# Shaping an antibody interface against UPF0235 protein AUK25_12580

The site on this bacterial protein, UPF0235 protein AUK25_12580, posed a problem of mixed chemistry. Acidic and basic side chains lay close together across helices and loops, interspersed with glycines that offered little besides backbone. An antibody Fv had to accommodate both charges while fitting closely against that surface.

Target sequence: MKRLKPSEGTVISVRVVPRSSLEEITRDAEGVWKAKLTAPALEGRANEALISMLSKRLGIRKSAVQIISGEKARLKRVKIAGLDGGRIEELLTSDRQARKKG

Starting heavy and light chains: VH: EVKLVESGGGLVAPGGSLKLSCAASGFTKKLFSPSWVRQTPEKRLEWVAYISVFGSYKYYPDTVKGRFTISRDNAKNTLYLQMSSLKSEDTAIYYCIRFNITGRYWGQGTTLTVSS VL: DVLMTQTPLSLPVSLGDQASISCRSSQTPDLYGKHTFLEWYLQKPGQSPKLLIYRASNRASGVPDRFSGSGSGTDFTLKISRVEAEDLGVYYCFQRNPNQYTFGGGTKLEIK

Here is the predicted structure of the unmutated complex.
Amino acid sequence: MKRLKPSEGTVISVRVVPRSSLEEITRDAEGVWKAKLTAPALEGRANEALISMLSKRLGIRKSAVQIISGEKARLKRVKIAGLDGGRIEELLTSDRQARKKG
Amino acid sequence: EVKLVESGGGLVAPGGSLKLSCAASGFTKKLFSPSWVRQTPEKRLEWVAYISVFGSYKYYPDTVKGRFTISRDNAKNTLYLQMSSLKSEDTAIYYCIRFNITGRYWGQGTTLTVSS
Amino acid sequence: DVLMTQTPLSLPVSLGDQASISCRSSQTPDLYGKHTFLEWYLQKPGQSPKLLIYRASNRASGVPDRFSGSGSGTDFTLKISRVEAEDLGVYYCFQRNPNQYTFGGGTKLEIK
């Protein structure tokens, strides 16, 4: 069985929807993640907000989240270091509106 | 009351095939990442299959890879394990398990015996 | 493959004793950044395993505070501060490295 090494990552496709009333992440029927962000789409703020959301939701450092294409587009490809795809799906599909630190 | 119920176990000759099912009920969370885990007669626990929440990722240990296939029907809230080319080493109690952030839910198990 | 080694294989105790069970992994389960994907289970006779500890040190819902998990890197420990009769059974550690999940061989906690 091939294991994901620490330096390896999983690439996911994320469509960013800025200027939303709340932050959430869902997945569409085509398998693309949709990230609603309260940040504006200006001057890299949406990208910073996306990295922050993914870091928090996945429980990993911001440096483990890298936008590898689509930096100026709404559809982005994002590399997540140290997590396999199954685990990413688990962590991003929480039913709770807000998570308590615990 | 949350419940996982495995079924489909039985006695099979070596080289045979069998399909296990796991029906889930009582869960309020709609999406989860289930697994199949088996317990051998020697009481060892072995993971044998994983399927991700949306089914995009399936993982197997080398001992069953190519012989076992996990699948899910989210509309029926049911998990499956298709097994083929069965060996005596596959004899075990097979549990389905559902992962939650703070909990793990196990069924009661269904027994597979592979014997000539 | 990740190998999980549990010691001891059998742990005879008197009720009220402290018990300590060790689990060593051939590869650190800390591959997921801030989280250690290491769990402890108890299986009582005739029952399926029940989760006690997740992410190395967090008690699952309903687990008494006499159970504690600790460790990092490759070495992990489950402690029971005062063993009660309901604690008897077989304990398993379990790790969730990316795409490979491995149980330890088990530790039977039993009365002397």

Residues are numbered sequentially along each chain rather than by an antibody convention. All structures and binding outcomes were computed, and none was checked by experiment. Each candidate was built from, and compared with, the best design so far, called the baseline.

## 1. Heavy S52R and light L31F/P98I

Predicted affinity after heavy S52R and light L31F/P98I fell far below the baseline. Heavy Ser52 had hydrogen-bonded to target Glu89, while light Leu31 had rested against target Pro6, and light Pro98 against target Leu4 and Asp84. Arginine could in principle pair with glutamate, but it is much bulkier than serine. No reliable complex emerged to show which change was responsible.

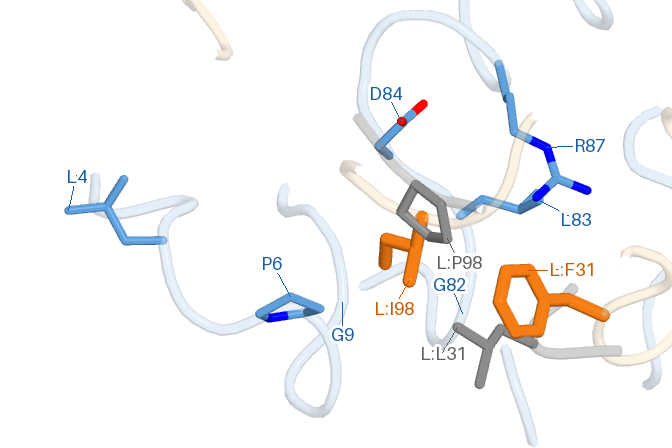
Light P98I and L31F near target Leu4, Pro6 and Asp84, with old side chains gray, new ones orange and target residues blue. In every panel, a dashed line is a polar contact in that particular model; the description keeps to bonds found in a majority of the models.

## 2. Heavy Y57N and light Y32L/F37E

There was reason to expect that heavy Y57N with light Y32L/F37E would make binding much weaker. Heavy Tyr57 had covered target Gly85, Gly86 and Glu89. Light Tyr32 had lain against target Gly82 and Leu83, and light Phe37 against target Arg87. Removing these rings together plausibly cost too much contact surface, although the candidate could not be placed with confidence.

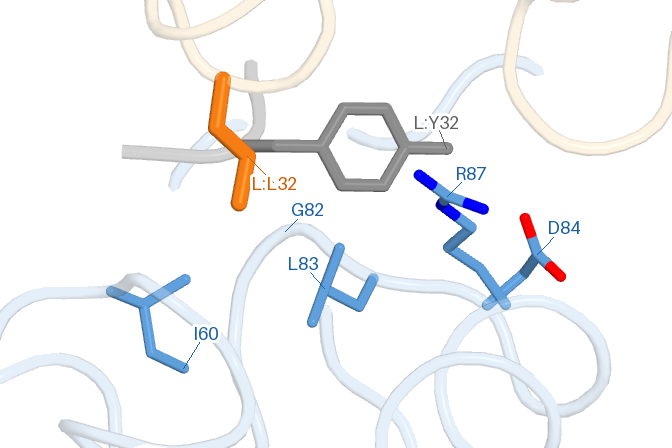
Light Y32L near target Ile60, Gly82 and Leu83.

## 3. Heavy F99I and light R96S/P98F

With heavy F99I and light R96S/P98F, the modelled grip on the target was tighter than before. Light Arg96 had formed a salt bridge with target Glu90, but sat close to the similarly charged target Arg87. Serine gave up the bridge and hydrogen-bonded to Arg87 instead. Light Phe98 spread over target Leu4, Lys5, Pro6 and Gly82, while heavy position 99 made no lasting contact in either form.

Relief of repulsion and broader packing were both plausible contributors. All three changes entered the baseline.

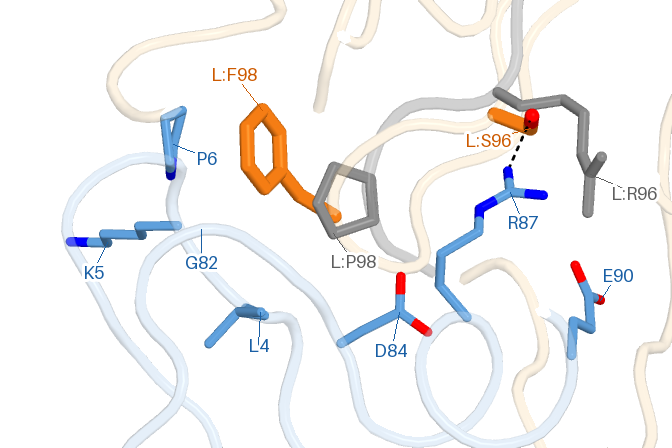
Light P98F and R96S with target Leu4, Lys5, Pro6, Gly82, Arg87 and Glu90.

## 4. Heavy Y57L/K58Y and light H35I

Placed in the new baseline, heavy Y57L/K58Y and light H35I shifted predicted binding sharply for the worse. The changes removed the heavy Tyr57 ring and the hydrogen bond from light His35 to the backbone of target Leu58, which isoleucine's side chain cannot make. Heavy Lys58 had only grazed target Met1. With no dependable pose, the cause remained uncertain.

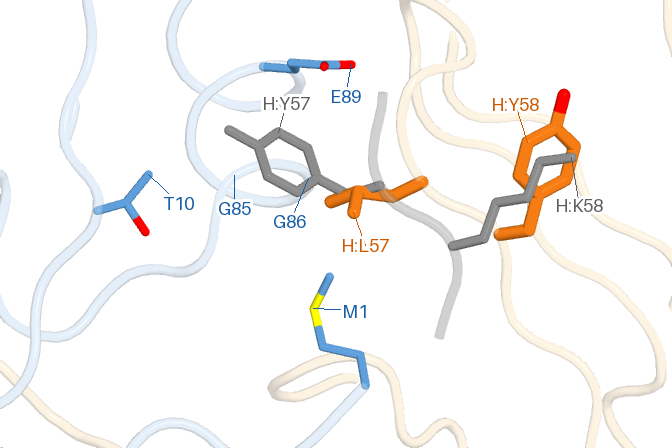
Heavy Y57L and K58Y near target Met1, Gly85, Gly86 and Glu89.

## 5. Heavy Y50N/K58M and light Q100Y

Heavy Y50N/K58M with light Q100Y was predicted to reduce affinity greatly. Heavy Tyr50 had hydrogen-bonded to target Glu90 and the Gly86 backbone. Asparagine, polar but shorter, held neither, and heavy Met58 found no stable partner. Light Tyr100 added contact with target Lys2 while keeping Arg3. Losing the reach of heavy Tyr50 seemed the likeliest cost.

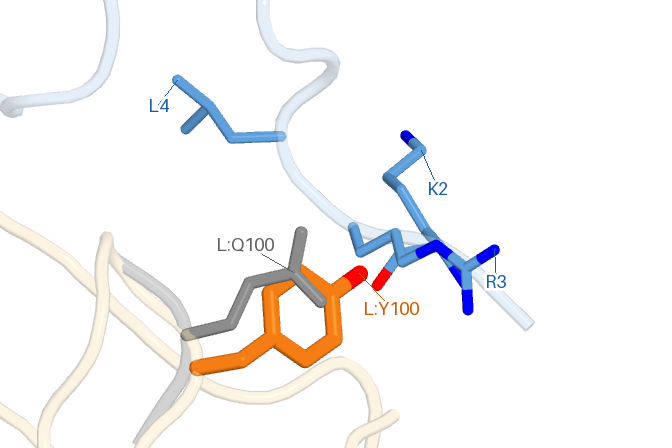
Light Q100Y beside target Lys2, Arg3 and Leu4.

## 6. Heavy F54R and light L31R/Y54V

Were the binder to take on heavy F54R and light L31R/Y54V, the expected result would be a large loss of binding. Heavy Phe54 had nestled among target Arg27, Trp33, Glu89 and Thr93. Arginine kept the backbone hydrogen bond to Glu89 but lost Trp33 and Thr93, suggesting that a ring suited this patch better. Light position 31 traded packing against target Pro6 for a backbone hydrogen bond to Arg61. Light position 54 had no steady partner before or after.

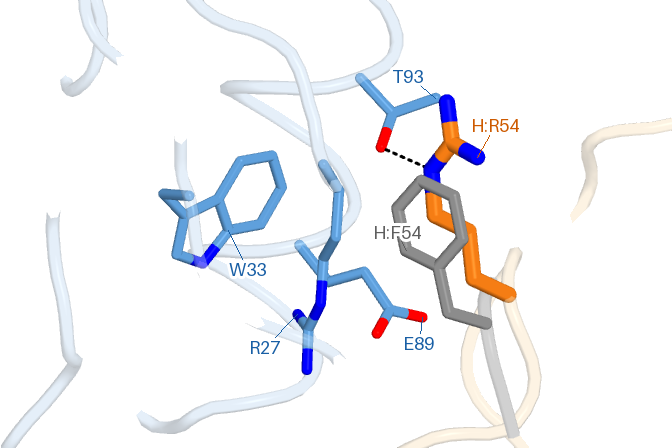
Heavy F54R among target Arg27, Trp33, Glu89 and Thr93.

## 7. Heavy Y57D/Y59H and light Y32F

For heavy Y57D/Y59H with light Y32F, computed affinity was greatly diminished. The binder adopted a different pose, in which heavy Asp57 merely brushed target Thr10 and Val11. Heavy His59 lost the tyrosine's hydrogen bonds to target Asp84 and the Gly85 and Gly86 backbone, and light Phe32 lay against target Ile60 and Ala64. The heavy tyrosines may have helped fix the original orientation.

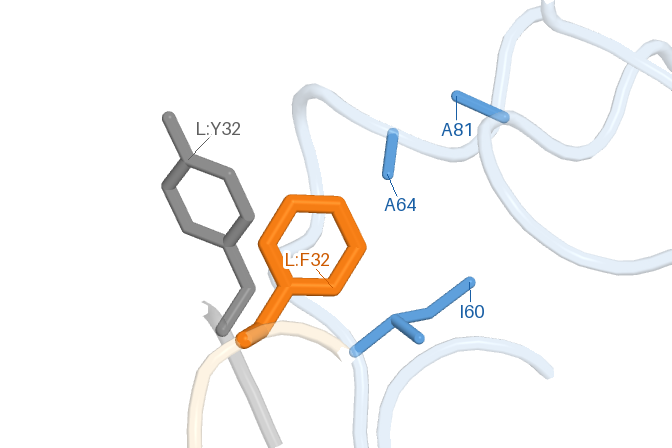
Light Y32F near target Ile60, Ala64 and Ala81, with the old binder laid onto the new pose.

## 8. Heavy S52A and light T28L/F37V

Heavy S52A with light T28L/F37V was expected to make binding much weaker. Lacking a hydroxyl, heavy Ala52 lost the hydrogen bond to target Glu89, and light Val37 no longer reached target Arg87. The pose shifted. Light Leu28 gained contact with target Met1, Lys2 and Arg3, but this apparently could not offset the losses.

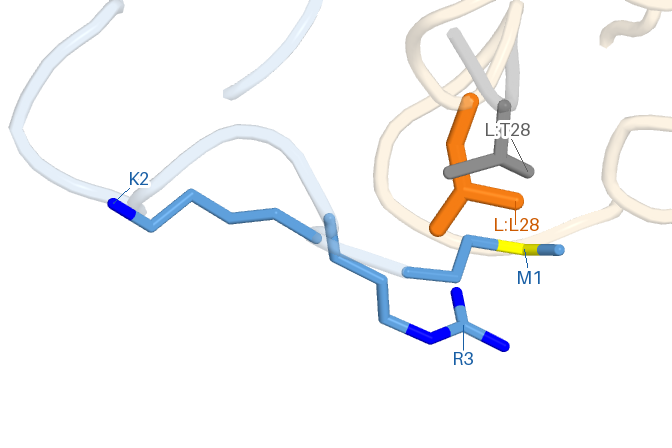
Light T28L beside target Met1, Lys2 and Arg3.

## 9. Heavy K30Y/G55K/I101M

The heavy K30Y/G55K/I101M candidate had a looser predicted grip than the baseline. Heavy Tyr30 made new contact with target Thr93 and Gln97, while heavy Lys55, like the glycine before it, only skimmed target Glu89. Heavy Met101 kept target Ser94 but lost Leu91. That hydrophobic contact may have mattered, though the contacts gave no decisive explanation.

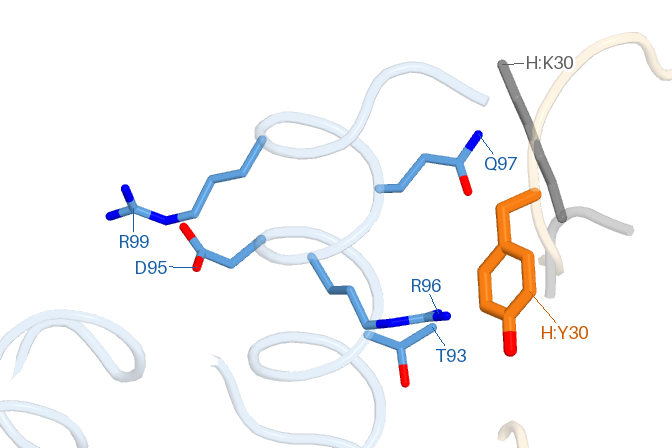
Heavy K30Y near target Thr93 and Gln97.

## 10. Heavy K58T and light K34E/H35N

Heavy K58T and light K34E/H35N left modelled binding about where it was. Light Asn35 lost the histidine's packing but hydrogen-bonded to the backbone of target Leu58 and Gly59, suggesting that another polar side chain could serve here. Light Glu34 formed a backbone-to-backbone hydrogen bond with target Gly59, and heavy Thr58 gave up only a faint contact. The baseline was kept.

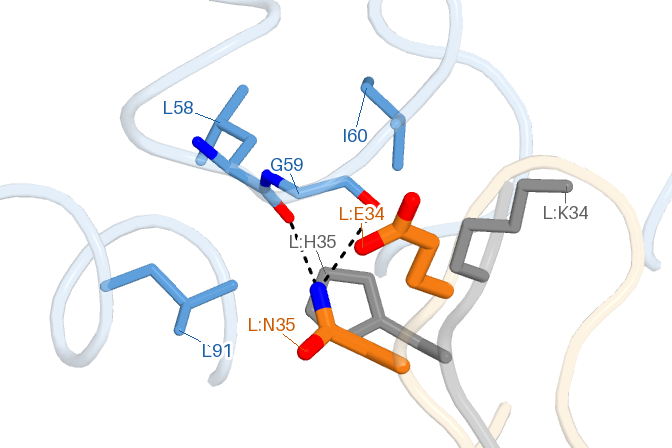
Light H35N and K34E beside target Leu58, Gly59 and Leu91.

## 11. Heavy K30D/F54L/Y57M

Compared with the baseline, heavy K30D/F54L/Y57M was predicted to reduce affinity severely. Heavy Lys30 had made no lasting contact, but heavy Phe54 and Tyr57 had both lain against target Glu89. Leucine and methionine retain hydrophobicity without a flat aromatic face, so shape may have mattered. No trustworthy pose was available to check this.

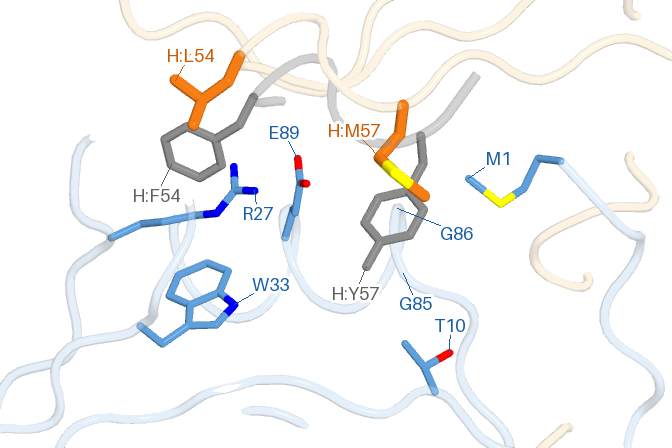
Heavy Y57M and F54L near target Arg27, Trp33, Gly85 and Glu89, with the candidate laid onto the earlier design's pose.

## 12. Heavy G55K/Y57T and light Y32Q

Adopting heavy G55K/Y57T and light Y32Q would, by the prediction, bring a major loss of binding. The heavy Tyr57 ring was again removed, along with that of light Tyr32, which had touched target Ser7, Ala81 and Gly82. Heavy position 55 also lost glycine's backbone flexibility. The placement was too uncertain to separate these effects.

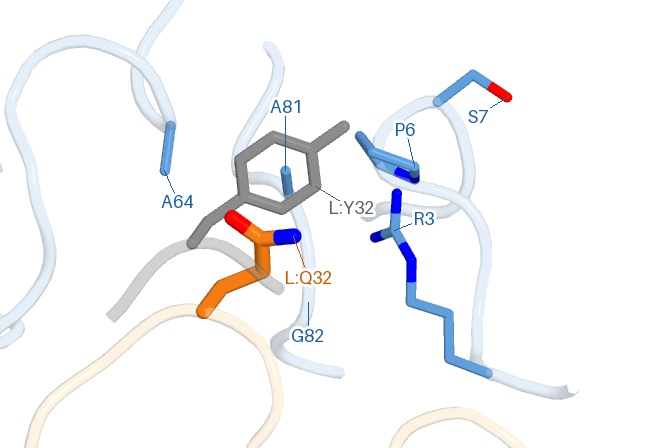
Light Y32Q near target Ser7, Ala81 and Gly82.

## 13. Heavy Y57D and light N99H/Y101P

With heavy Y57D and light N99H/Y101P, predicted affinity dropped far below the baseline. Heavy Asp57 formed a salt bridge with target Arg77, light His99 moved to target Glu8, Gly9 and Thr10, and light Pro101 met target Asp84. In this shifted pose, heavy Ser52 and Val53 lost their hydrogen bonds to target Glu89. The new salt bridge was apparently poor compensation.

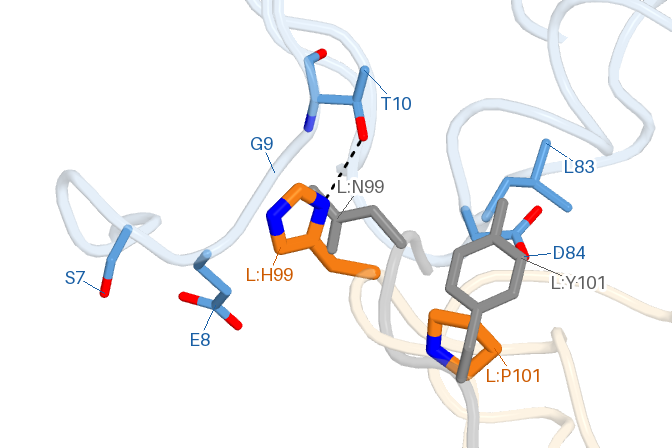
Light N99H and Y101P near target Glu8, Gly9, Thr10 and Asp84, with the old binder laid onto the new pose.

## 14. Heavy V53I and light N99E/Y101R

There was reason to expect stronger binding from heavy V53I with light N99E/Y101R. Light Tyr101 had lacked a stable partner, whereas arginine formed a salt bridge with target Asp84, despite lying near target Arg87. Light Glu99 kept a backbone hydrogen bond to target Asp84 but released Lys2, Arg3 and Leu4. Heavy Ile53 preserved valine's contacts with target Glu89 and Glu90.

The pose shifted, bringing heavy Leu31 against target Thr93 and light Phe98 against target Leu83. The salt bridge was a plausible contributor but was never tested alone. All three changes joined the baseline.

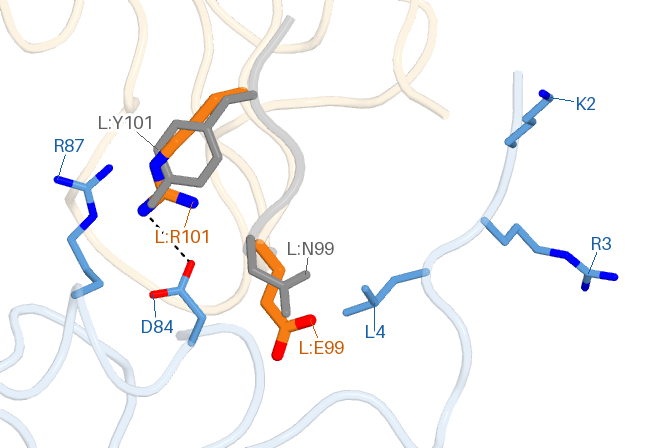
Light N99E and Y101R with target Lys2, Arg3, Leu4, Asp84 and Arg87.

## 15. Light G33P/K34R/Q100V

The computed grip of light G33P/K34R/Q100V was essentially no tighter or looser than before. Light Gly33 and Lys34 had only brushed target Arg61 and Gly59, respectively, and light Gln100 no longer had a steady partner. None of the replacements made lasting contact, consistent with peripheral positions. The baseline stood.

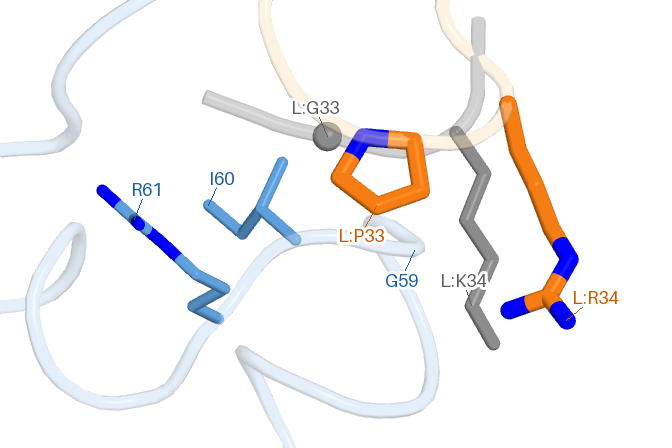
Light K34R and G33P near target Gly59, Ile60 and Arg61.

## 16. Light Y32S/K34E/Q100V

Light Y32S/K34E/Q100V left predicted binding roughly unchanged. Light Ser32 retained only faint contact with target Ala64, Ala81 and Gly82, while light Glu34 gained a salt bridge with target Arg61. Light Val100 had no steady partner. The charge pair may have balanced the lost packing, and the light Tyr32 ring appeared dispensable in this setting. The changes were not carried forward.

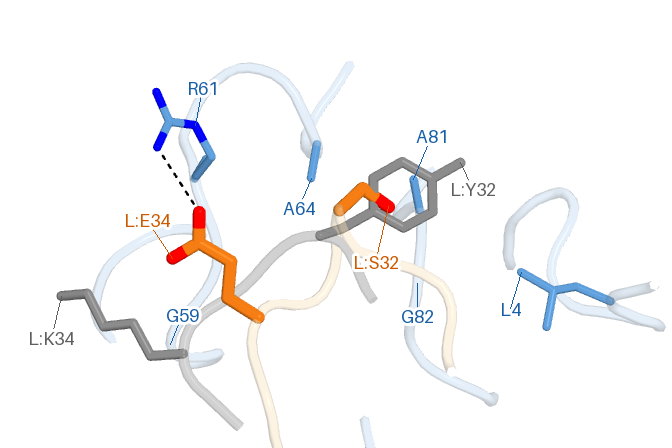
Light Y32S and K34E near target Arg61, Ala64, Ala81 and Gly82.

## What the target favored

Candidate 14 was the best design, carrying heavy V53I/F99I and light R96S/P98F/N99E/Y101R. It had a confidently modelled interface and better predicted binding than the starting antibody.

Final heavy and light chains: VH: EVKLVESGGGLVAPGGSLKLSCAASGFTKKLFSPSWVRQTPEKRLEWVAYISIFGSYKYYPDTVKGRFTISRDNAKNTLYLQMSSLKSEDTAIYYCIRINITGRYWGQGTTLTVSS VL: DVLMTQTPLSLPVSLGDQASISCRSSQTPDLYGKHTFLEWYLQKPGQSPKLLIYRASNRASGVPDRFSGSGSGTDFTLKISRVEAEDLGVYYCFQSNFEQRTFGGGTKLEIK

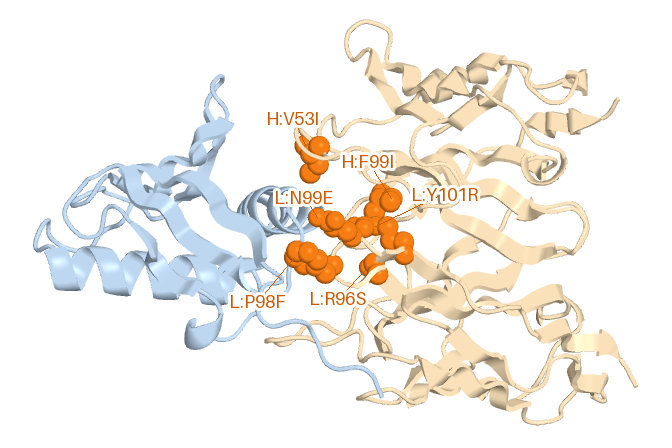
The whole final complex, with the target pale blue, the binder pale orange and side chains that differ from the start as orange spheres.

The predictions favored a heavy chain that embraced target Glu89 and Glu90, with hydroxyls at heavy Ser33, Tyr50 and Ser52 and aromatic faces at heavy Phe54 and Tyr57. Every candidate that replaced heavy Tyr50, Ser52, Phe54 or Tyr57 was predicted to bind far more weakly, although each also carried other changes.

On the light chain, they favored small, polar Ser96 and aromatic Phe37 beside target Arg87, the Phe98 ring against the target loop from Gly82 to Asp84, and positive Arg101 opposite target Asp84. Light position 35 appeared to need a side chain able to hydrogen-bond to the target Leu58 backbone, while light positions 32 to 34 and 100 allowed more freedom in the final design. Above all, the predictions argued against stripping the rings and hydroxyls around target Glu89 and Glu90, even in exchange for new contacts elsewhere.